The binder studied here covers a mostly helical surface of DNA polymerase III subunit theta, along with a few neighbouring loop residues. This surface mixes aliphatic and aromatic side chains with charged and polar ones. Nobody has measured binding for these designs: every structure and outcome below comes from a computer prediction.

Target sequence: MKHNLARLPQEEMDKVNVDLAAAGVAFKERYNMPVIAEAVEREQPEHLRGWFRERLIAHRLASVNLSRLPYEPKVK

Starting binder, a 93-residue minibinder: SKKEQELMIALFGAILFGGRDKKIRKAKKGLLREPIEKLQKYAKKVGKEKEMEKILEKFFDYVDNGNPPDLSKEELKLFQELMLDFLQDEENQ

Predicted complex (target, then binder):
Amino acid sequence: MKHNLARLPQEEMDKVNVDLAAAGVAFKERYNMPVIAEAVEREQPEHLRGWFRERLIAHRLASVNLSRLPYEPKVK
Amino acid sequence: SKKEQELMIALFGAILFGGRDKKIRKAKKGLLREPIEKLQKYAKKVGKEKEMEKILEKFFDYVDNGNPPDLSKEELKLFQELMLDFLQDEENQ
Repeated sequence: MKHNLARLPQEEMDKVNVDLAAAGVAFKERYNMPVIAEAVEREQPEHLRGWFRERLIAHRLASVNLSRLPYEPKVK
Repeated sequence: SKKEQELMIALFGAILFGGRDKKIRKAKKGLLREPIEKLQKYAKKVGKEKEMEKILEKFFDYVDNGNPPDLSKEELKLFQELMLDFLQDEENQ
């Protein structure tokens, strides 16, 4: 077994990078920056494009929830 | 570089959309230290250092206290302009 502690399993790193790409798309959409979500999806590894879509949906939903719930009062 | 700028965008997104898990938000904020310094340097170069600092304080208030970063219309327009200019500026490449 390899003892290189600086390397993570490549598949786990790829999933993190795909998740970050999806977060970047949702951020650009929230702040009206130019982005084409399908183009970003095509840049992802083919076997992780489903993961990209799942994460994009989650990030878009979180983005909407930020607008609807700016903060809760500390008193209920 | 362009890749560094895109990473900064992705990390902002990951922080804002990661929900209310404070440990995760704080870990991701640490990854933003160097990119944020570059953004602030750019804002200083274009004469908007104080304005960008106020906007970033709102994002960090979300990280620390869970308060959503509600930008005014002027702050939103400025943030959009500075982020887009920063992404296009060859001096940051």

All edits are made to the binder, and each variant is built from, and compared with, the running best. At first that is the starting design, which the model cannot place on the target with confidence.

## Variant 1: p.Asp70Glu

Should p.Asp70Glu be adopted, the target is predicted to be held more weakly. The edit lengthens an acidic side chain in a binder loop by one carbon. Neither version has a dependable pose, so contacts cannot explain the difference.

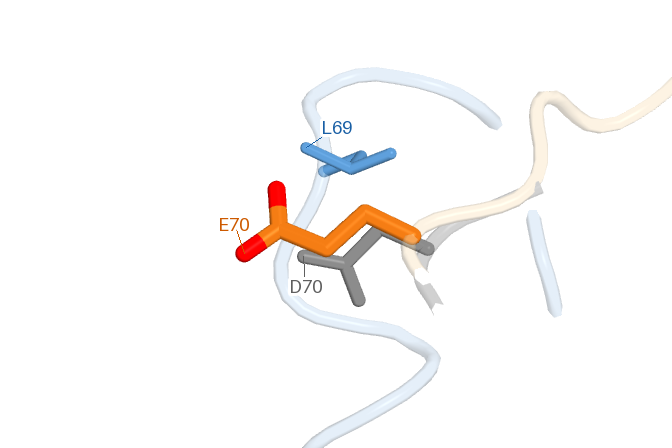
The p.Asp70Glu edit near target Leu69, with the old side chain in gray, the new one in orange and the target's residues in blue. Only one of the repeated predictions is pictured each time, with dashes for its possible hydrogen bonds; the discussion ignores those that don't recur across predictions.

## Variant 2: p.Tyr62Leu

For the p.Tyr62Leu variant, predicted affinity relative to the running best falls. A smaller aliphatic group replaces an aromatic ring and its hydroxyl in binder helix 4. The placement is still uncertain, leaving the cause open.

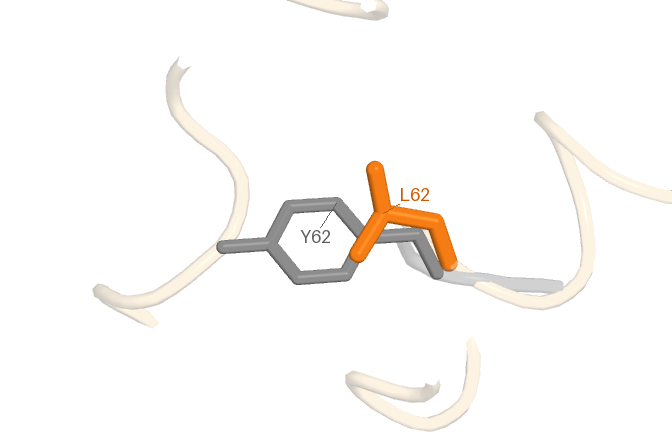
The p.Tyr62Leu edit, with no target residue near enough to be drawn.

## Variant 3: p.Phe17Asn

For p.Phe17Asn, the prediction is a setback. This edit in binder helix 1 trades a large hydrophobic ring for a small polar amide. Losing nonpolar surface could matter, but there is no reliable pose in which to check.

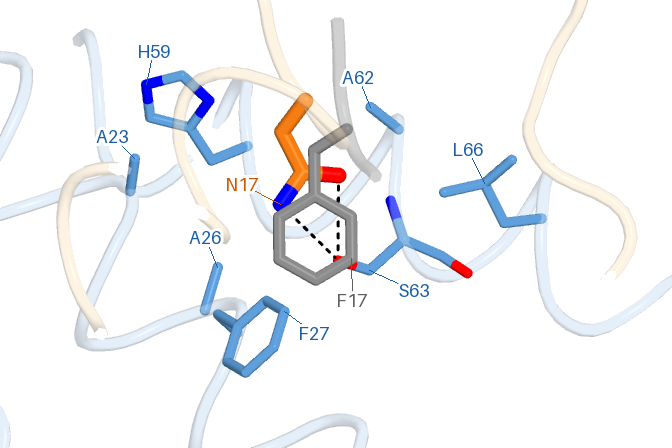
The p.Phe17Asn edit among target Ala23, Ala26, Phe27, His59, Ala62, Ser63 and Leu66.

## Variant 4: p.Phe17Leu

The p.Phe17Leu variant, set against the running best, is predicted to be a weaker binder. Leucine keeps the position hydrophobic, so greasiness alone seems insufficient, though the pose again stays unresolved. The starting design remains the running best.

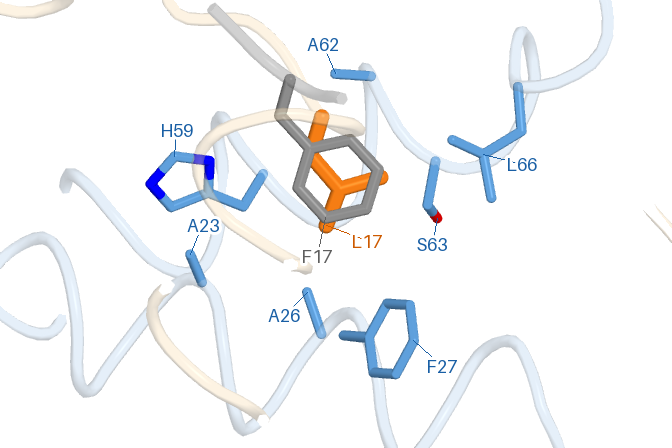
The p.Phe17Leu edit among target Ala23, Ala26, Phe27, His59, Ala62, Ser63 and Leu66.

## Variant 5: p.Gln80Glu

In the p.Gln80Glu variant, the binder's modelled hold on the target is much stronger. A confident pose appears, in which Glu80, in binder helix 5, forms a salt bridge with target Arg30 and both hydrogen-bonds to and rests against target Tyr31. Glutamine has nearly the same shape but no charge, so pairing with the arginine probably helps fix the binder in place. This variant becomes the running best.

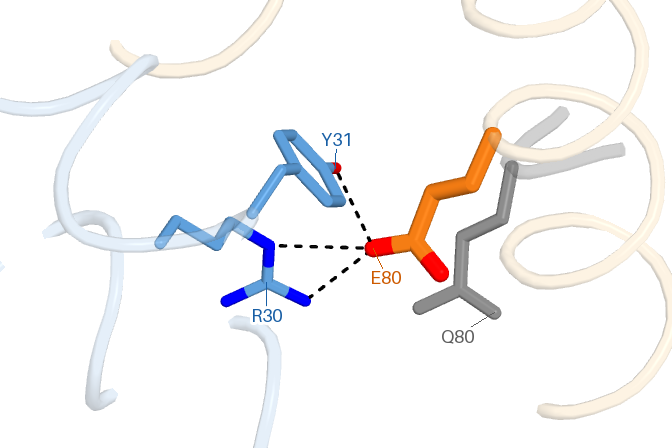
The p.Gln80Glu edit beside target Arg30 and Tyr31.

## Variant 6: p.Leu87Lys

Should p.Leu87Lys be adopted, the target is expected to be held far more weakly. Leu87, further along binder helix 5, lies against target Phe27. With lysine there the model no longer settles on a pose, perhaps because a charged group is a poor replacement in this nonpolar contact.

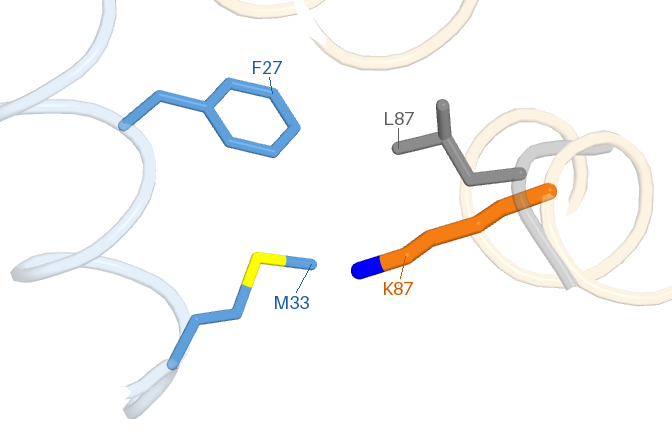
The p.Leu87Lys edit beside target Phe27 and Met33.

## Variant 7: p.Leu87Asp

For the p.Leu87Asp variant, predicted affinity falls sharply. The leucine's contact with target Phe27 again gives way to an uncertain placement. Since both signs of charge fare badly, the likely requirement is a hydrophobic side chain, and Leu87 stays.

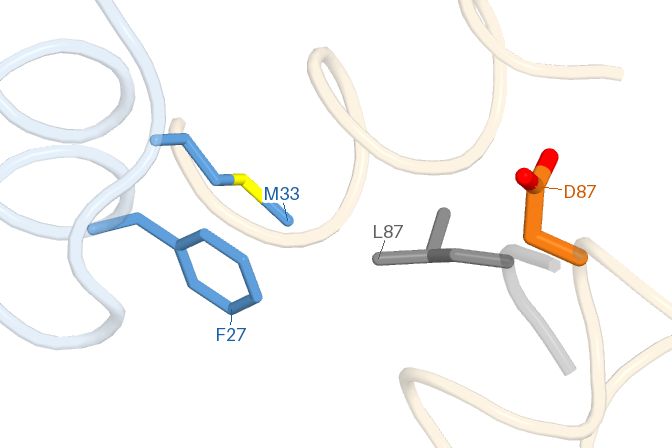
The p.Leu87Asp edit beside target Phe27 and Met33.

## Variant 8: p.Glu80Asp

For p.Glu80Asp, the model predicts a large setback. Aspartate keeps the salt bridge to target Arg30 and both interactions with target Tyr31. Elsewhere, however, binder Leu16 loses target Tyr31 and Leu66, and binder Lys23 loses its salt bridge to target Glu12. The shorter side chain may reach its partners only by shifting the binder, so reach appears to matter alongside charge.

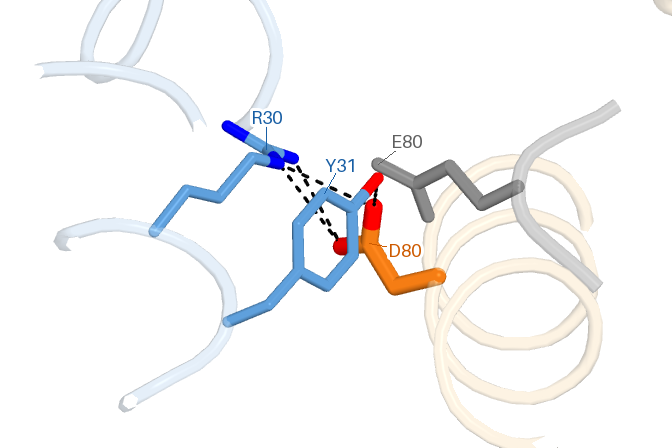
The p.Glu80Asp edit beside target Arg30 and Tyr31.

## Variant 9: p.Phe12His

The p.Phe12His variant is predicted to be a much weaker binder than the running best. Phe12, in binder helix 1, is another partner of target Phe27, and with histidine the pose becomes unreliable. Histidine is aromatic too, but smaller and more polar, which probably suits this hydrophobic contact poorly.

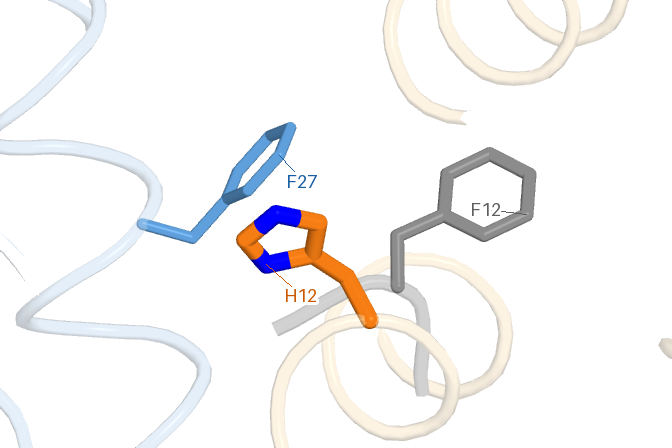
The p.Phe12His edit beside target Phe27.

## Variant 10: p.Phe17Trp, p.Lys73Glu and p.Leu76Met

With p.Phe17Trp, p.Lys73Glu and p.Leu76Met together, the computed hold on the target is much weaker. Tryptophan touches the same target residues as binder Phe17: Ala26, Phe27, Arg30, His59, Ala62, Ser63 and Leu66. In binder helix 5, position 73 goes from grazing target Leu69 and Pro70 to grazing Tyr71, while position 76 loses target Leu66 and finds no lasting partner. Binder Ala27 gains target Val16. Crowding by the larger ring or the lost leucine contact could contribute, but the three edits cannot be separated.

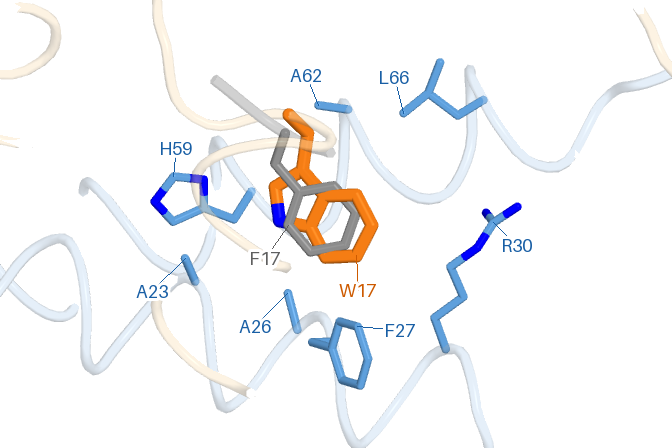
The p.Phe17Trp edit among target Ala23, Ala26, Phe27, Arg30, His59, Ala62 and Leu66.

## Variant 11: p.Glu80Trp

Should p.Glu80Trp be adopted, the predicted grip on the target loosens greatly. A bulky neutral ring cannot reproduce the glutamate's salt bridge with target Arg30, and no trustworthy pose remains. Taken with glutamine and aspartate, this suggests that the position needs both a negative charge and glutamate's length.

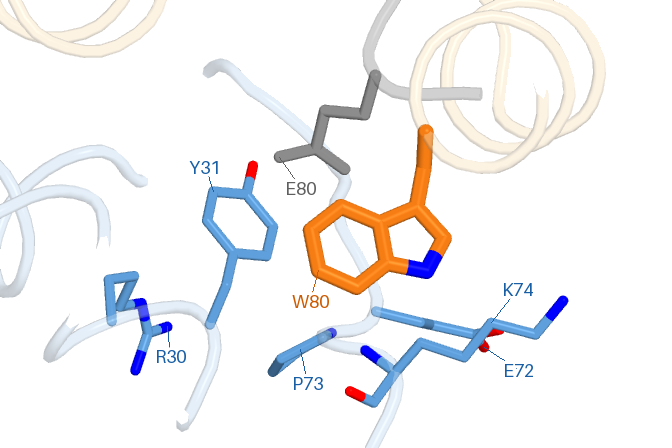
The p.Glu80Trp edit near target Arg30, Tyr31, Glu72, Pro73 and Lys74.

## Variant 12: p.Met83Val

For the p.Met83Val variant, modelled affinity falls. Met83, in binder helix 5, spans target Phe27 and Tyr31, whereas valine reaches only Phe27. A long, flexible side chain seems better able to cover both rings. The running best still carries only p.Gln80Glu.

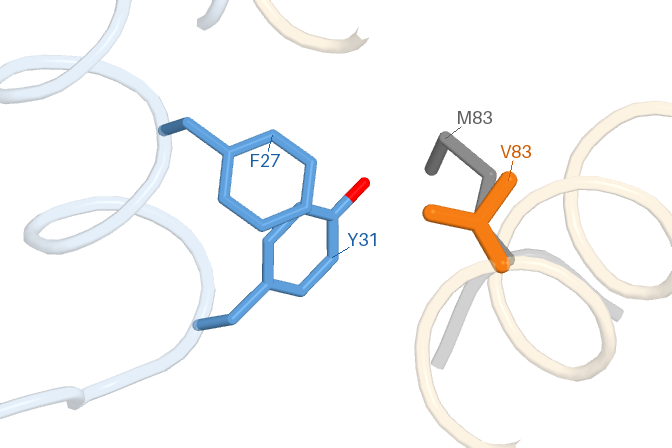
The p.Met83Val edit beside target Phe27 and Tyr31.

## Variant 13: p.Ala14Gln

For p.Ala14Gln, the prediction is an improvement. Ala14, in binder helix 1, only brushes target Leu20 and Ala23. Glutamine packs against both and hydrogen-bonds to the side chain and backbone of target Asp19. These gains apparently outweigh two lost contacts, binder Leu11 with target Leu20 and binder Lys23 with target Glu12. The edit joins the running best.

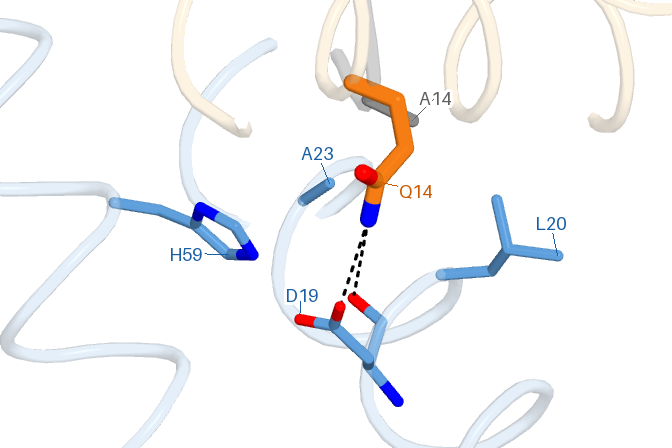
The p.Ala14Gln edit beside target Asp19, Leu20, Ala23 and His59.

## Variant 14: p.Gly13Ala, p.Gln14Ala and p.Leu84Ala

The variant combining p.Gly13Ala, p.Gln14Ala and p.Leu84Ala is predicted to be a far weaker binder. In binder helix 1, Ala13 presses on target Ala23 and Phe27, which glycine only skims, while Ala14 gives up the hydrogen bonds to target Asp19 and most of its packing.

In helix 5, shortening Leu84 removes its contact with target Tyr31. Binder Leu16 and Met83 lose that tyrosine too, although binder Leu87 gains target Met33. Undoing p.Ala14Gln probably costs something, and uncovering Tyr31 may add to it, but each edit's share is unknown.

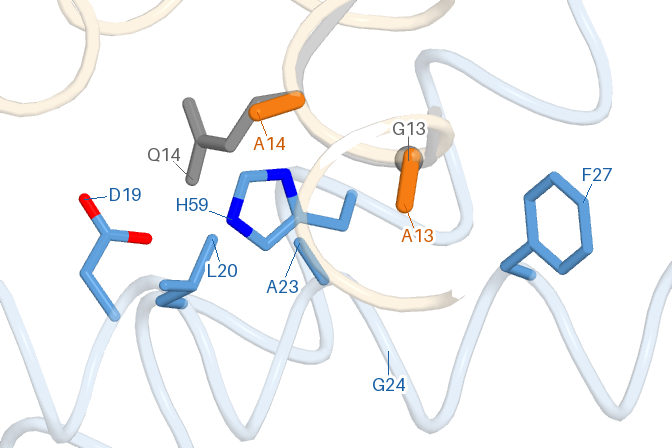
The p.Gln14Ala and p.Gly13Ala edits near target Asp19, Leu20, Ala23, Gly24, Phe27 and His59.

## Variant 15: p.Leu11Phe

In the p.Leu11Phe variant, the binder's expected hold is weaker. Leu11, in binder helix 1, makes only glancing contact with target Leu20, and phenylalanine sits against it more fully. The contacts therefore do not explain the loss: more packing need not mean a better design.

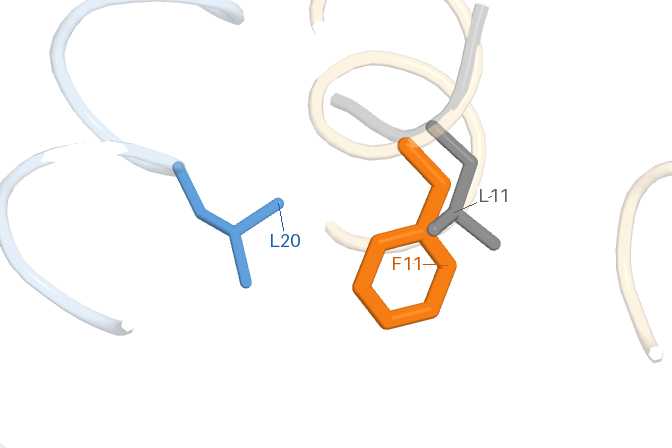
The p.Leu11Phe edit beside target Leu20.

## Variant 16: p.Ala10Lys, p.Arg20Ala and p.Leu76Glu

Should p.Ala10Lys, p.Arg20Ala and p.Leu76Glu be adopted together, the target is predicted to be held more tightly. In binder helix 1, Lys10 keeps alanine's contact with target Leu20 and adds Ala21, plausibly using its long hydrocarbon stem. Binder loop position 20 has no lasting target contact before or after, and position 76 moves from target Leu66 to Leu69.

Elsewhere, binder Ile9, Leu11 and Lys28 gain target Gly24, Leu20 and Met13, respectively. Binder Gln14 loses hydrogen bonding to target Asp19, and binder Leu16 loses target Tyr31 and Leu66. No single edit can be credited for this rearrangement, and all three enter the running best.

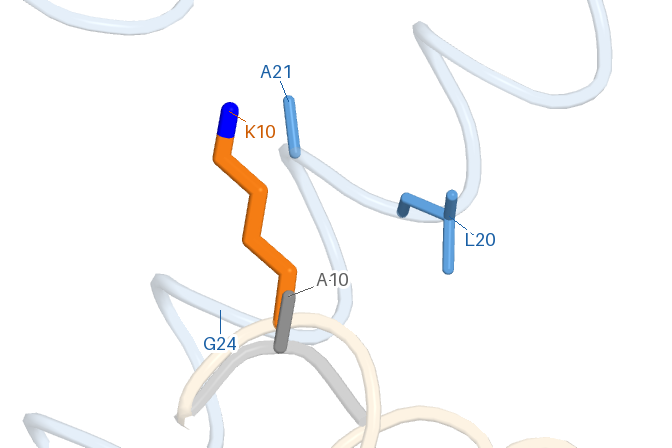
The p.Ala10Lys edit beside target Leu20, Ala21 and Gly24.

## Variant 17: p.Lys28Tyr

For the p.Lys28Tyr variant, computed affinity falls steeply. From a loop, binder Lys28 lies along target Met13 and Val16 and hydrogen-bonds to target Asn17; tyrosine merely grazes target Leu20. Binder Gln14 gains a hydrogen bond to target His59 and binder Leu16 regains target Leu66, but binder Lys73, Glu76 and Met83 lose target Pro70, Leu69 and Tyr31, respectively. Lysine's flexible stem and polar tip seem to fit where a rigid ring does not, so it stays.

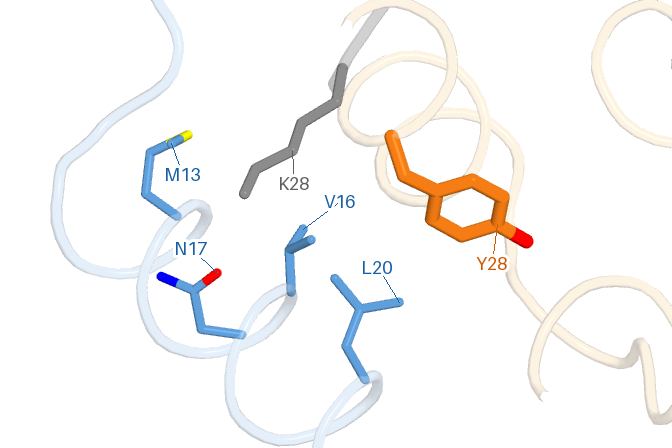
The p.Lys28Tyr edit near target Met13, Val16, Asn17 and Leu20.

## Variant 18: p.Gln14Glu

For p.Gln14Glu, the prediction is a roughly neutral change. By now binder Gln14 simply packs against target Leu20, and glutamate does the same. Its charge lies near the like charge of target Asp19, with no evident penalty, suggesting that packing matters more here than the end group. Glutamine is kept.

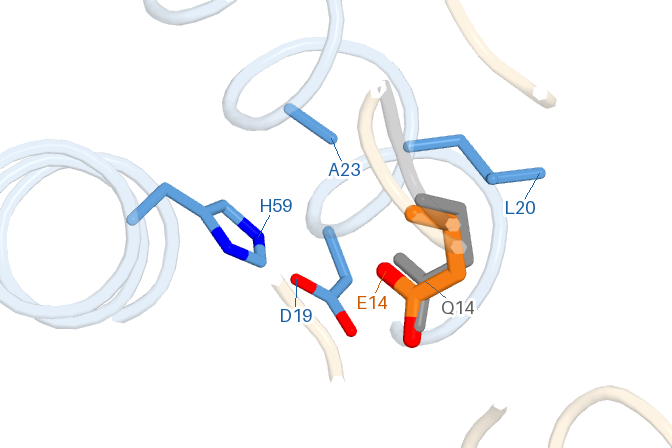
The p.Gln14Glu edit near target Asp19, Leu20, Ala23 and His59.

## Variant 19: p.Glu76Tyr

The p.Glu76Tyr variant, set against the running best, is predicted to bind about equally well. Tyrosine keeps glutamate's contact with target Leu69 and adds Leu66, which binder Leu16 also regains. The extra contacts bring no clear benefit, so this position appears tolerant, and Glu76 stays.

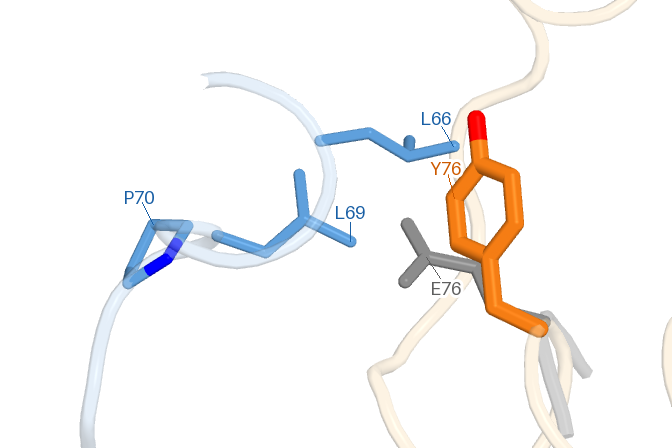
The p.Glu76Tyr edit beside target Leu66, Leu69 and Pro70.

## What the predictions favor

The best design overall is variant 16, carrying p.Ala10Lys, p.Ala14Gln, p.Arg20Ala, p.Leu76Glu and p.Gln80Glu. It has a confident modelled interface and is predicted to bind far better than the starting design.

Final sequence: SKKEQELMIKLFGQILFGGADKKIRKAKKGLLREPIEKLQKYAKKVGKEKEMEKILEKFFDYVDNGNPPDLSKEEEKLFEELMLDFLQDEENQ

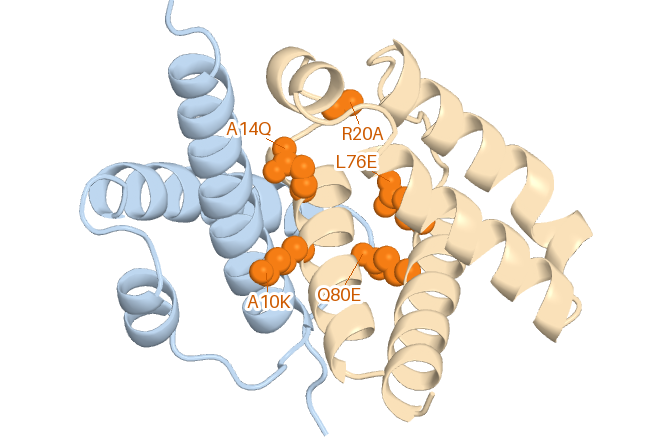
The whole final complex, with the target in pale blue, the binder in pale orange and the side chains that differ from the start as orange spheres.

The predictions favor a hydrophobic cluster around target Phe27, supplied by binder Ile9, Phe12, Leu16, Phe17, Met83, Leu84 and Leu87. Phenylalanine is preferred at 17, where it also reaches the target helix carrying His59 and Leu66, and a long nonpolar side chain at 83 covers target Tyr31 as well.

Beside this cluster, the clearest preference is for glutamate at binder position 80, pairing with target Arg30 and Tyr31. Binder Lys28 suits target Met13, Val16 and Asn17, and glutamine or glutamate at 14 suits target Leu20. Binder Glu6 also forms a salt bridge with target Lys28, though no variant tests it.

The predictions argue against a shorter or neutral residue at binder position 80, charge at 87, histidine at 12, smaller side chains at 17 or 83, and aromatic rings at 11 or 28.